# Side-chain replacements in a nanobody against a DUF7344 protein

The site on this target, a DUF7344 domain-containing protein from Halobacteria, mixes leucines and aromatic rings with charged side chains across helices and loops. A binder has to cover the nonpolar surface while leaving the neighboring charges access to water or to a partner. All structures and binding effects described here come from computer modelling and a calculated rating of the interface, with nothing measured.

Target sequence, possibly one domain of the protein: MAEPPSVDERYRLLASQRRRLVLEHLAGRANPVDLTALASAIATREQNHDTGHECVGHVAISLHHVHLPMLSQFGLLEYDAGATRIGSCPSRADARALTAL

Starting nanobody (VHH): QVQLQESGGGLVQAGGSLRLSCTTSGFTLNTFPDSWFRQAPGEEREFVGAINSFLDSIDYADSVKGRFTISRDNAKNTFYLQMNSLKTEDTAVYYCAKKLEFELSRRAGDYSYWGQGTQVTVSS

This is the structural model for those sequences.
């Protein structure tokens, strides 16, 4: 849908460290990722950077309600909220990761 | 896992043009920089240029500015280096590279993913 996001909107999307870490984690992965697995990875990365103290459950809540929907709206990943799974590639003939931005 | 493959290298006369391609697999987001480096025999890898098309940021080495252009075909997961007005000092192995951070960098050590390289030879 919709107008492509402006450059300013794209910068604002990437202003969140958590959203940047999600994209970094998913880069280079071919397989879908469960929300819980992603939240664990993000919590670990935030601890390693000494930038977060939230437990996996709190990270998962914010990913589910805020960050994954935003990233999906920008076409950077596909989030199945019902199944709580993250795909790096919309299903098409080739099932490749998102490239249309 | 991210993999990069260059193609399009070859022999060209000084003043000529050549276009290199870098095809990516296992990595599909255009939110990370697309970059090119080069290495002549016995030299360290030298920055050529980088862009982040998602953030509209662009940086070229002074020695190639105005002659070389980086572009991307999002549908093909491929980015390019268009080299015009080639000089003999442009002779090198050219590498495409990517990093999983959003800011451009001229430092080869900041890049985690590299192609195998393609030879460009500019004869006078």
């Amino acid at each position: 849908m919709a107008e492509p996001p402006s450059v300013d909107e794209r910068y604002r999307l990437l202003a969140s460290q958590r959203r940047r870490l999600v994209l970094e984690h998913l880069a280079g992965r071919a397989n879908p990722v469960d929300l819980t697995a992603l939240a664990s990875a993000i919590a670990t990365r935030e601890q390693n950077h000494d930038t977060g103290h939230e437990c996996v459950g709190h990270v998962a809540i914010s990913l589910h309600h805020v960050h994954l929907p935003m990233l999906s709206q920008f076409g950077l990943l596909e989030y199945d909220a019902g199944a709580t799974r993250i795909g790096s590639c919309p299903s098409r003939a080739d099932a490749r990761a998102l490239t249309a931005l | 896992q991210v993999q990069l493959q260059e193609s399009g290298g070859g022999l060209v006369q000084a003043g000529g043009s050549l276009r290199l391609s870098c095809t990516t697999s296992g990595f599909t987001l255009n939110t990370f920089p697309d970059s090119w480096f080069r290495q002549a025999p016995g030299e360290e890898r030298e920055f050529v240029g980088a862009i982040n098309s998602f953030l509209d940021s662009i940086d070229y080495a002074d020695s190639v500015k105005g002659r070389f252009t980086i572009s991307r075909d999002n549908a093909k997961n491929t980015f390019y280096l268009q080299m015009n007005s080639l000089k003999t000092e442009d002779t090198a192995v050219y590498y495409c590279a990517k990093k999983l951070e959003f800011e451009l960098s001229r430092r080869a050590g900041d890049y985690s993913y590299w192609g195998q390289g393609t030879q460009v030879t500019v004869s006078s």

Numbering is sequential along each chain and follows no antibody scheme. Every replacement is in the binder, and each step is compared with the current lead, the best design so far.

In the starting model, all three binding loops (CDRs) reach the target. Binder F32 in CDR1 lies against target L23, E24 and A27. Binder F54 and L55 in CDR2 form backbone hydrogen bonds to target R10 and Y11, respectively, and binder F102 in CDR3 meets target L14, R20 and L23.

## D56G, S57K and E103G

Together, D56G, S57K and E103G are predicted to impair binding severely. In the starting design, binder D56 rests against target V7, S57 grazes target Y11, and E103 has no steady partner. The variant cannot be placed reliably on the target. Removing two acids and adding a lysine makes the binder more positive, which may be unwelcome near target R10, but the individual effects are unresolved. The starting design remains the current lead.

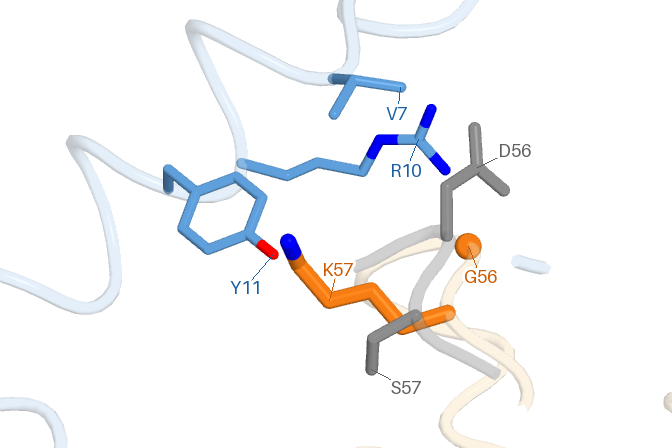
S57K and D56G on the earlier pose near target V7, R10 and Y11, with old side chains gray, new ones orange and target residues blue. Here and below, any dashes link polar atoms that lie close in one sampled model; the text follows the consensus of the predictions, so the two can differ.

## E101Q

E101Q is predicted to improve binding and is carried forward. This CDR3 residue only brushes target E24, both before and after. Glutamine keeps roughly the shape of glutamate without its charge, so relief of repulsion between two acids is a plausible reason. Elsewhere, binder F27 gains a backbone-to-backbone hydrogen bond with target G28 and contacts with target R29 and G87.

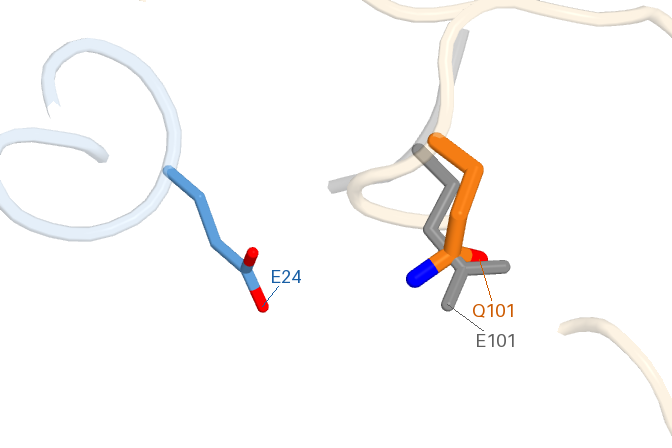
E101Q beside target E24.

## T31I, Q101L and S112D

Predicted binding is greatly reduced by T31I, Q101L and S112D, and the set is dropped. In the current lead, binder T31 touches target L23 and L76, Q101 lies at the edge of target E24, and S112 makes no lasting contact. The model finds no dependable arrangement for the variant. Isoleucine may crowd the two leucines, and leucine offers a carboxylate no polar partner, though neither idea is tested separately.

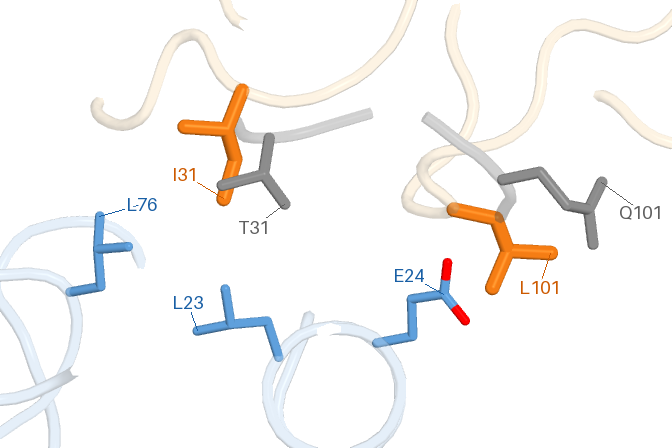
T31I and Q101L with target L23, E24 and L76.

## F32R and L100R

The pair F32R and L100R is computed to be highly unfavorable and is not kept. Between them, binder F32 and L100 cover target L23, E24 and A27 in the current lead. Arginines might seem suited to that glutamate, yet no convincing complex forms. This patch probably needs nonpolar cover more than a complementary charge.

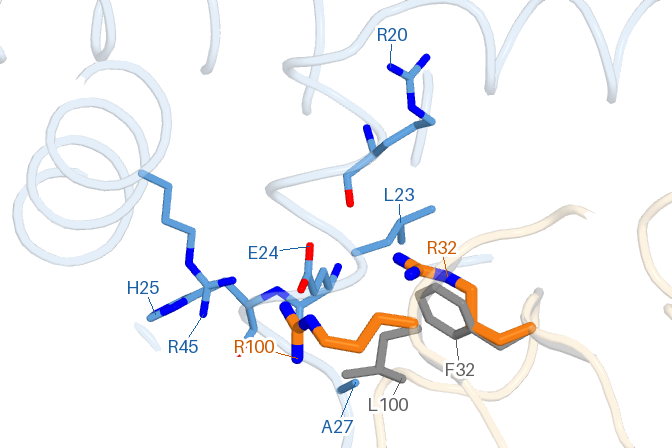
F32R and L100R overlaid on the earlier pose, with target R20, L23, E24, H25, A27 and R45.

## L29V, D56E and S57T

With L29V, D56E and S57T, the design is expected to be a stronger binder and becomes the current lead. The pose shifts, and binder position 29 moves from target A27 to L23 and L76, a natural setting for valine. Binder E56 retains the contact with target V7 and adds salt bridges to target R10 and R96, perhaps helped by its extra methylene. Binder T57 only skims target Y11 and L98.

Binder F27 also gains target L77, T31 gains target L14, and I51 gains target L98, while binder T28 loses a hydrogen bond to the backbone of target A27. With so broad a rearrangement, the credit belongs to the three replacements jointly.

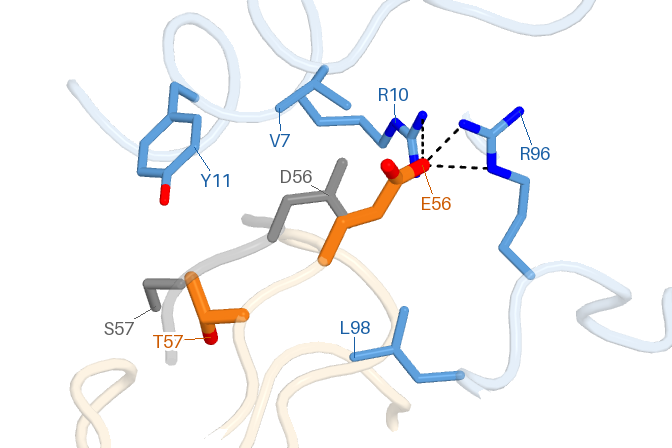
D56E and S57T among target V7, R10, Y11, R96 and L98.

## S53F, L55I and F102H

The variant with S53F, L55I and F102H is far inferior by the score and is set aside. Beforehand, binder S53 touches target R96, L55 fits against target R10, Y11 and L14, and F102 covers target L14 and R20. Afterward, the binding geometry is uncertain. Added bulk at 53, branching nearer the backbone at 55 or a more polar ring at 102 could each disturb that fit.

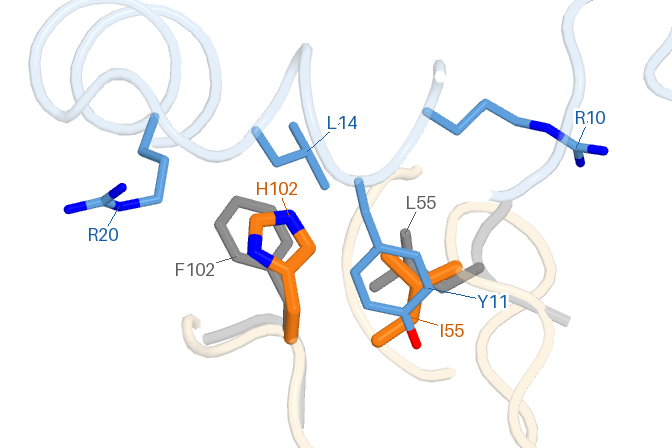
F102H and L55I on the earlier pose, near target R10, Y11, L14 and R20.

## F27H, S53R and L55M

Combining F27H, S53R and L55M is predicted to impair binding greatly, so the current lead stands. Its F27 contacts target L26, R29, L77, G87 and S88, with main-chain hydrogen bonds to target G28 and R29. The variant has no trustworthy placement. Histidine may fill that space poorly, arginine at 53 may repel target R96, and flexible methionine may fit target L14 less snugly than leucine.

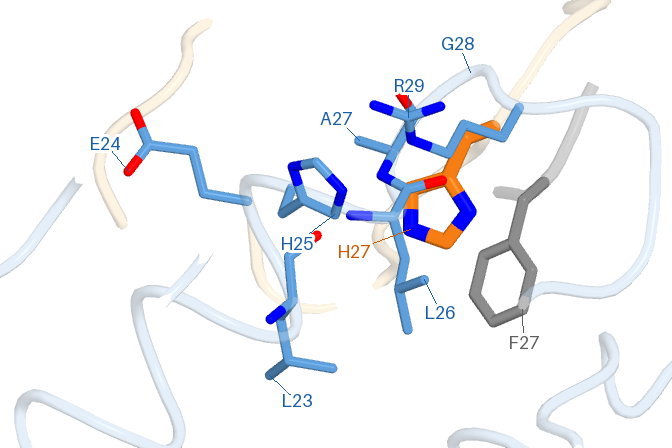
F27H superimposed on the earlier pose, beside target residues L23 through R29.

## V29L and E56G

Predicted binding is essentially unchanged by V29L and E56G, and the current lead is retained. Binder position 29 trades target L23 and L76 for A27 and G28. Glycine at 56 gives up target V7 and both salt bridges, leaving a faint contact with target L98. Binder T69 picks up target A97, while T31 loses target L14 and F32 loses target E24.

The salt bridges therefore appear dispensable, at least alongside leucine at 29, although the two replacements could be offsetting each other.

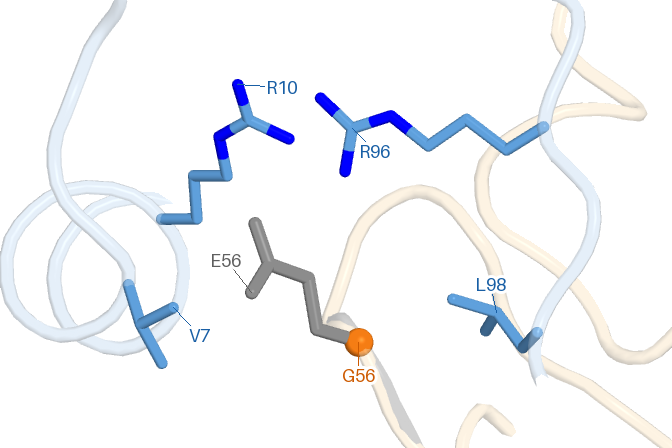
E56G with target V7, R10, R96 and L98.

## F32P

F32P alone is computed to be strongly unfavorable and is rejected. The binder's phenyl ring lies across target L23 and E24, and with proline the model settles on no clear complex. Proline removes the ring, restricts the backbone and lacks an amide hydrogen, so either lost packing or a distorted CDR1 could be responsible.

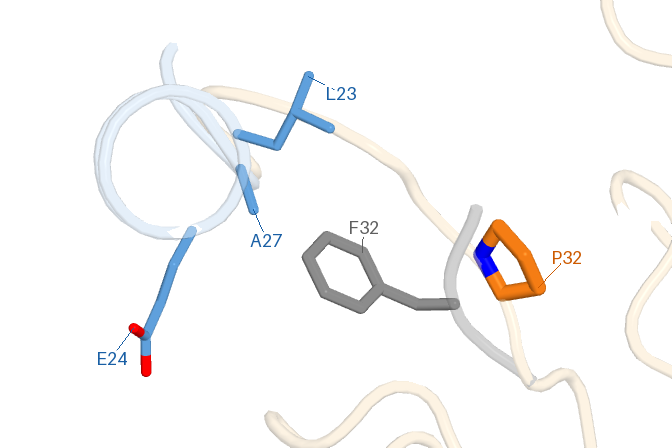
F32P on the earlier pose, facing target L23, E24 and A27.

## N30K, I58W and F102N

A much weaker binder is expected from N30K, I58W and F102N, and none is kept. In the current lead, binder N30 hydrogen-bonds to target D94, I58 touches target L98, and F102 sits against target L14 and R20. The new contacts cannot be assigned with confidence. Asparagine probably covers the leucine poorly, but the longer lysine or bulky tryptophan may also interfere.

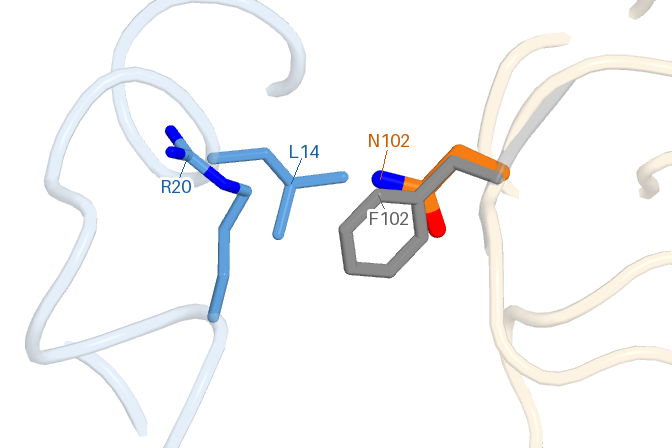
F102N laid over the earlier pose, next to target L14 and R20.

## E56D

E56D is predicted to impair binding, so glutamate stays. The shorter acid still reaches target V7 and R10 but loses the salt bridge to target R96, and binder V29 loses target L76. The missing bridge is an incomplete explanation, since the glycine variant with V29L loses both bridges at no evident cost. One possibility is that a carboxylate held close to the backbone fits here less well than either a longer acid or no side chain.

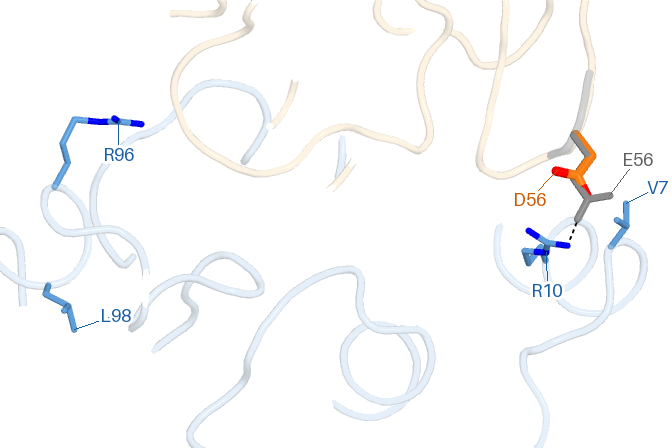
E56D near target V7, R10, R96 and L98.

## G26K, F54W and F102R

G26K, F54W and F102R sharply reduce predicted binding and are discarded. Binder G26 is peripheral in the current lead, just reaching target G28, R29 and A30, whereas F54 nestles among target R10, L13, L14, F74 and L76. No reliable complex emerges for the variant. Tryptophan may be too large for that mostly nonpolar pocket, and arginine at 102 would bring a like charge toward target R20.

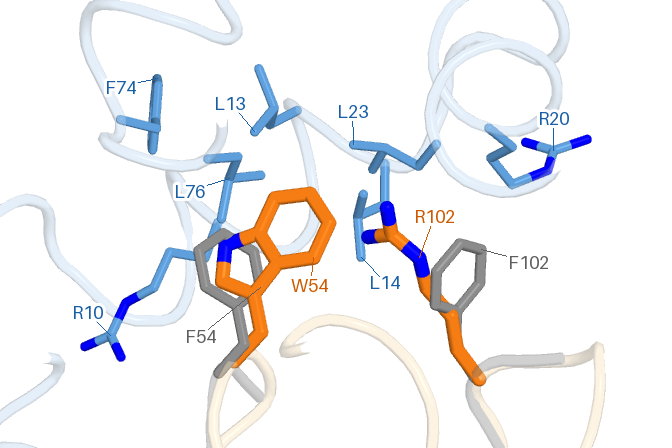
F54W and F102R on the earlier pose, with target R10, L13, L14, R20, L23, F74 and L76.

## F27M and F54D

By the score, the design carrying F27M and F54D is far inferior, and the current lead holds. Two extensively packed binder rings disappear at once, and the position on the target becomes uncertain. Aspartate could in principle pair with target R10, but burying its charge among target L13, L14, F74 and L76 is likely costly. Methionine remains nonpolar but lacks a flat face to set against target L26 and L77.

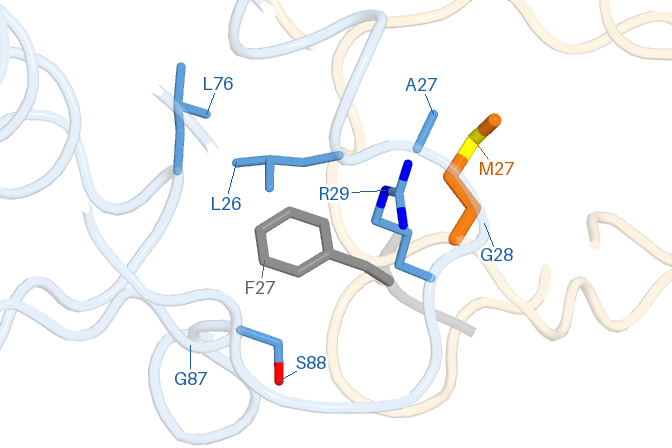
F27M overlaid on the earlier pose, near target L26, A27, G28, R29, L76, G87 and S88.

## F54D, L100H and F102D

This step, F54D with L100H and F102D, is computed to be very unfavorable and is not adopted. Binder F54 and F102 both cover target L14 in the current lead, while L100 meets target E24 and A27. With all three made polar, the model gives no credible docking. The loss of hydrophobic cover presumably outweighs any attraction to target R10 and R20.

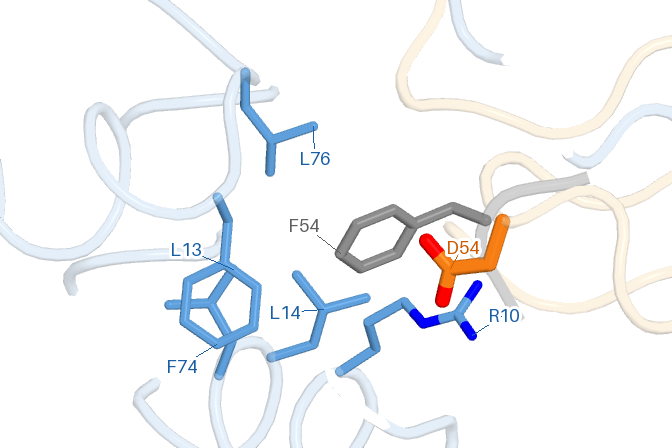
F54D on the earlier pose, among target R10, L13, L14, F74 and L76.

## P33A and A108P

Predicted binding is improved by P33A and A108P, and both enter the current lead. Neither position has a steady target contact before or after. Binder F32 gains target A27, while F27 loses its hydrogen bond with target G28 and its packing against target R29, and V29 loses target L76. These contacts do not explain the gain. Removing a proline from CDR1 and adding one to CDR3 may alter the shapes the loops prefer.

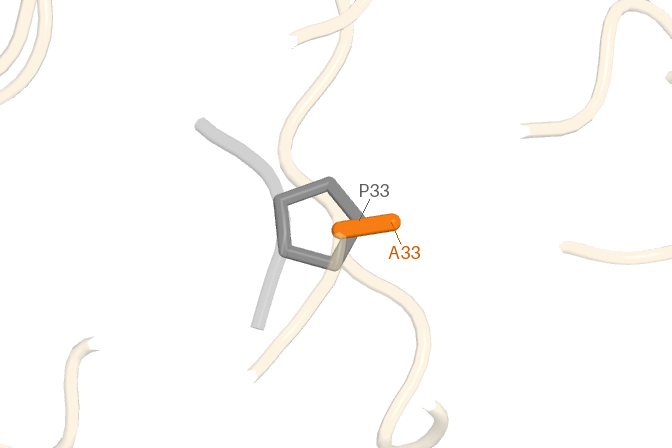
P33A, with no target residue close enough to draw.

## T31I, E56D and T57K

T31I, E56D and T57K are expected to give a far weaker binder and are left out. The pose shifts. Where binder T31 touches target L14, L23 and L76, isoleucine keeps only L23. Binder D56 touches target V7 without the salt bridge to target R10, and K57, like threonine, only grazes target Y11.

Binder V29 regains target L76, but V2 loses target A27, and F27 loses target L26 and its backbone hydrogen bond with target R29. E56D is already computed to be unfavorable alone in an earlier lead, so the loss cannot be pinned on isoleucine.

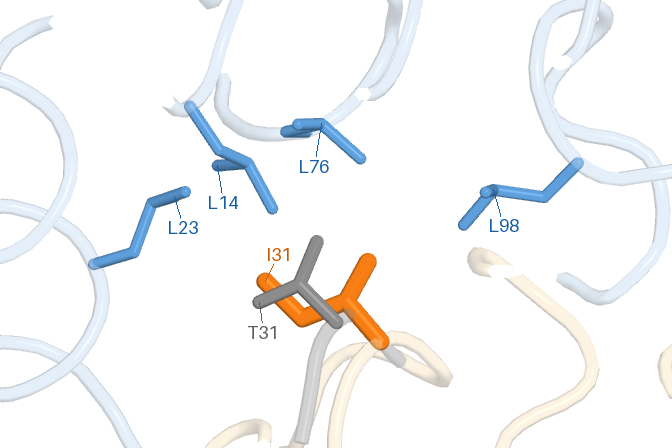
T31I with target L14, L23, L76 and L98.

## F27Y and F54W

F27Y and F54W are predicted to impair binding heavily, and the current lead is kept. Its F27 lies against target L26, L77, G87 and S88, and its F54 occupies the pocket around target L13, L14 and F74. Although both replacements are aromatic, the variant finds no well-defined position. At least one of these sites seems sensitive to extra size or polarity.

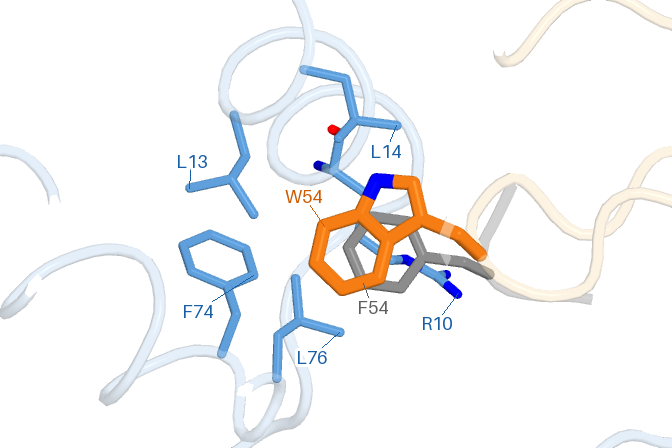
F54W set on the earlier pose, among target R10, L13, L14, F74 and L76.

## L29V, P33A, D56E, S57T, E101Q and A108P together

The best design overall comes from the P33A and A108P step and carries these six replacements. It is far superior to the start by the score, and its interface is predicted with moderate confidence.

Final sequence: QVQLQESGGGLVQAGGSLRLSCTTSGFTVNTFADSWFRQAPGEEREFVGAINSFLETIDYADSVKGRFTISRDNAKNTFYLQMNSLKTEDTAVYYCAKKLQFELSRRPGDYSYWGQGTQVTVSS

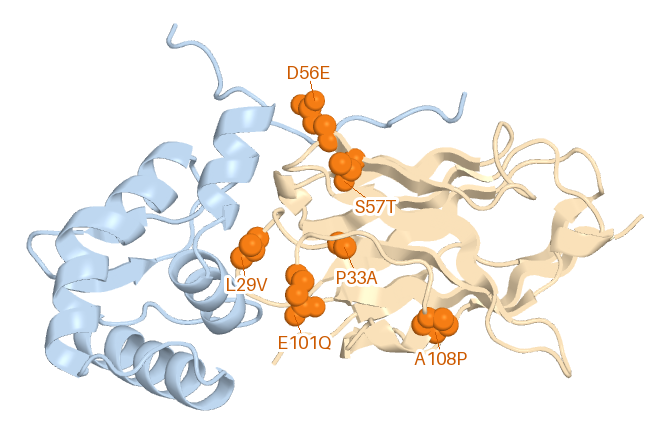
The whole final complex, with the target pale blue, the binder pale orange and side chains that differ from the start as orange spheres.

The predictions favor a largely nonpolar interface spread over all three loops. Binder F54 fills the pocket formed by target R10, L13, L14, F74 and L76, with binder L55 and F102 adding cover on target L14. Binder F32 and L100 lie over target E24 and A27, the compact V29 and T31 meet target L23, and F27 combines packing with a backbone hydrogen bond to target R29.

At the margins, the model prefers neutral glutamine to glutamate at binder position 101, near target E24, and glutamate to aspartate at 56, near target R10. It also favors the pairing of alanine at 33 with proline at 108, away from direct contact.

The predictions argue against proline at 32 and against charged, polar or larger substitutes for the interface phenylalanines, even where a nearby target charge invites a salt bridge. Apart from F32P, those warnings rest on combined replacements, so they apply more firmly to the pattern than to any single position.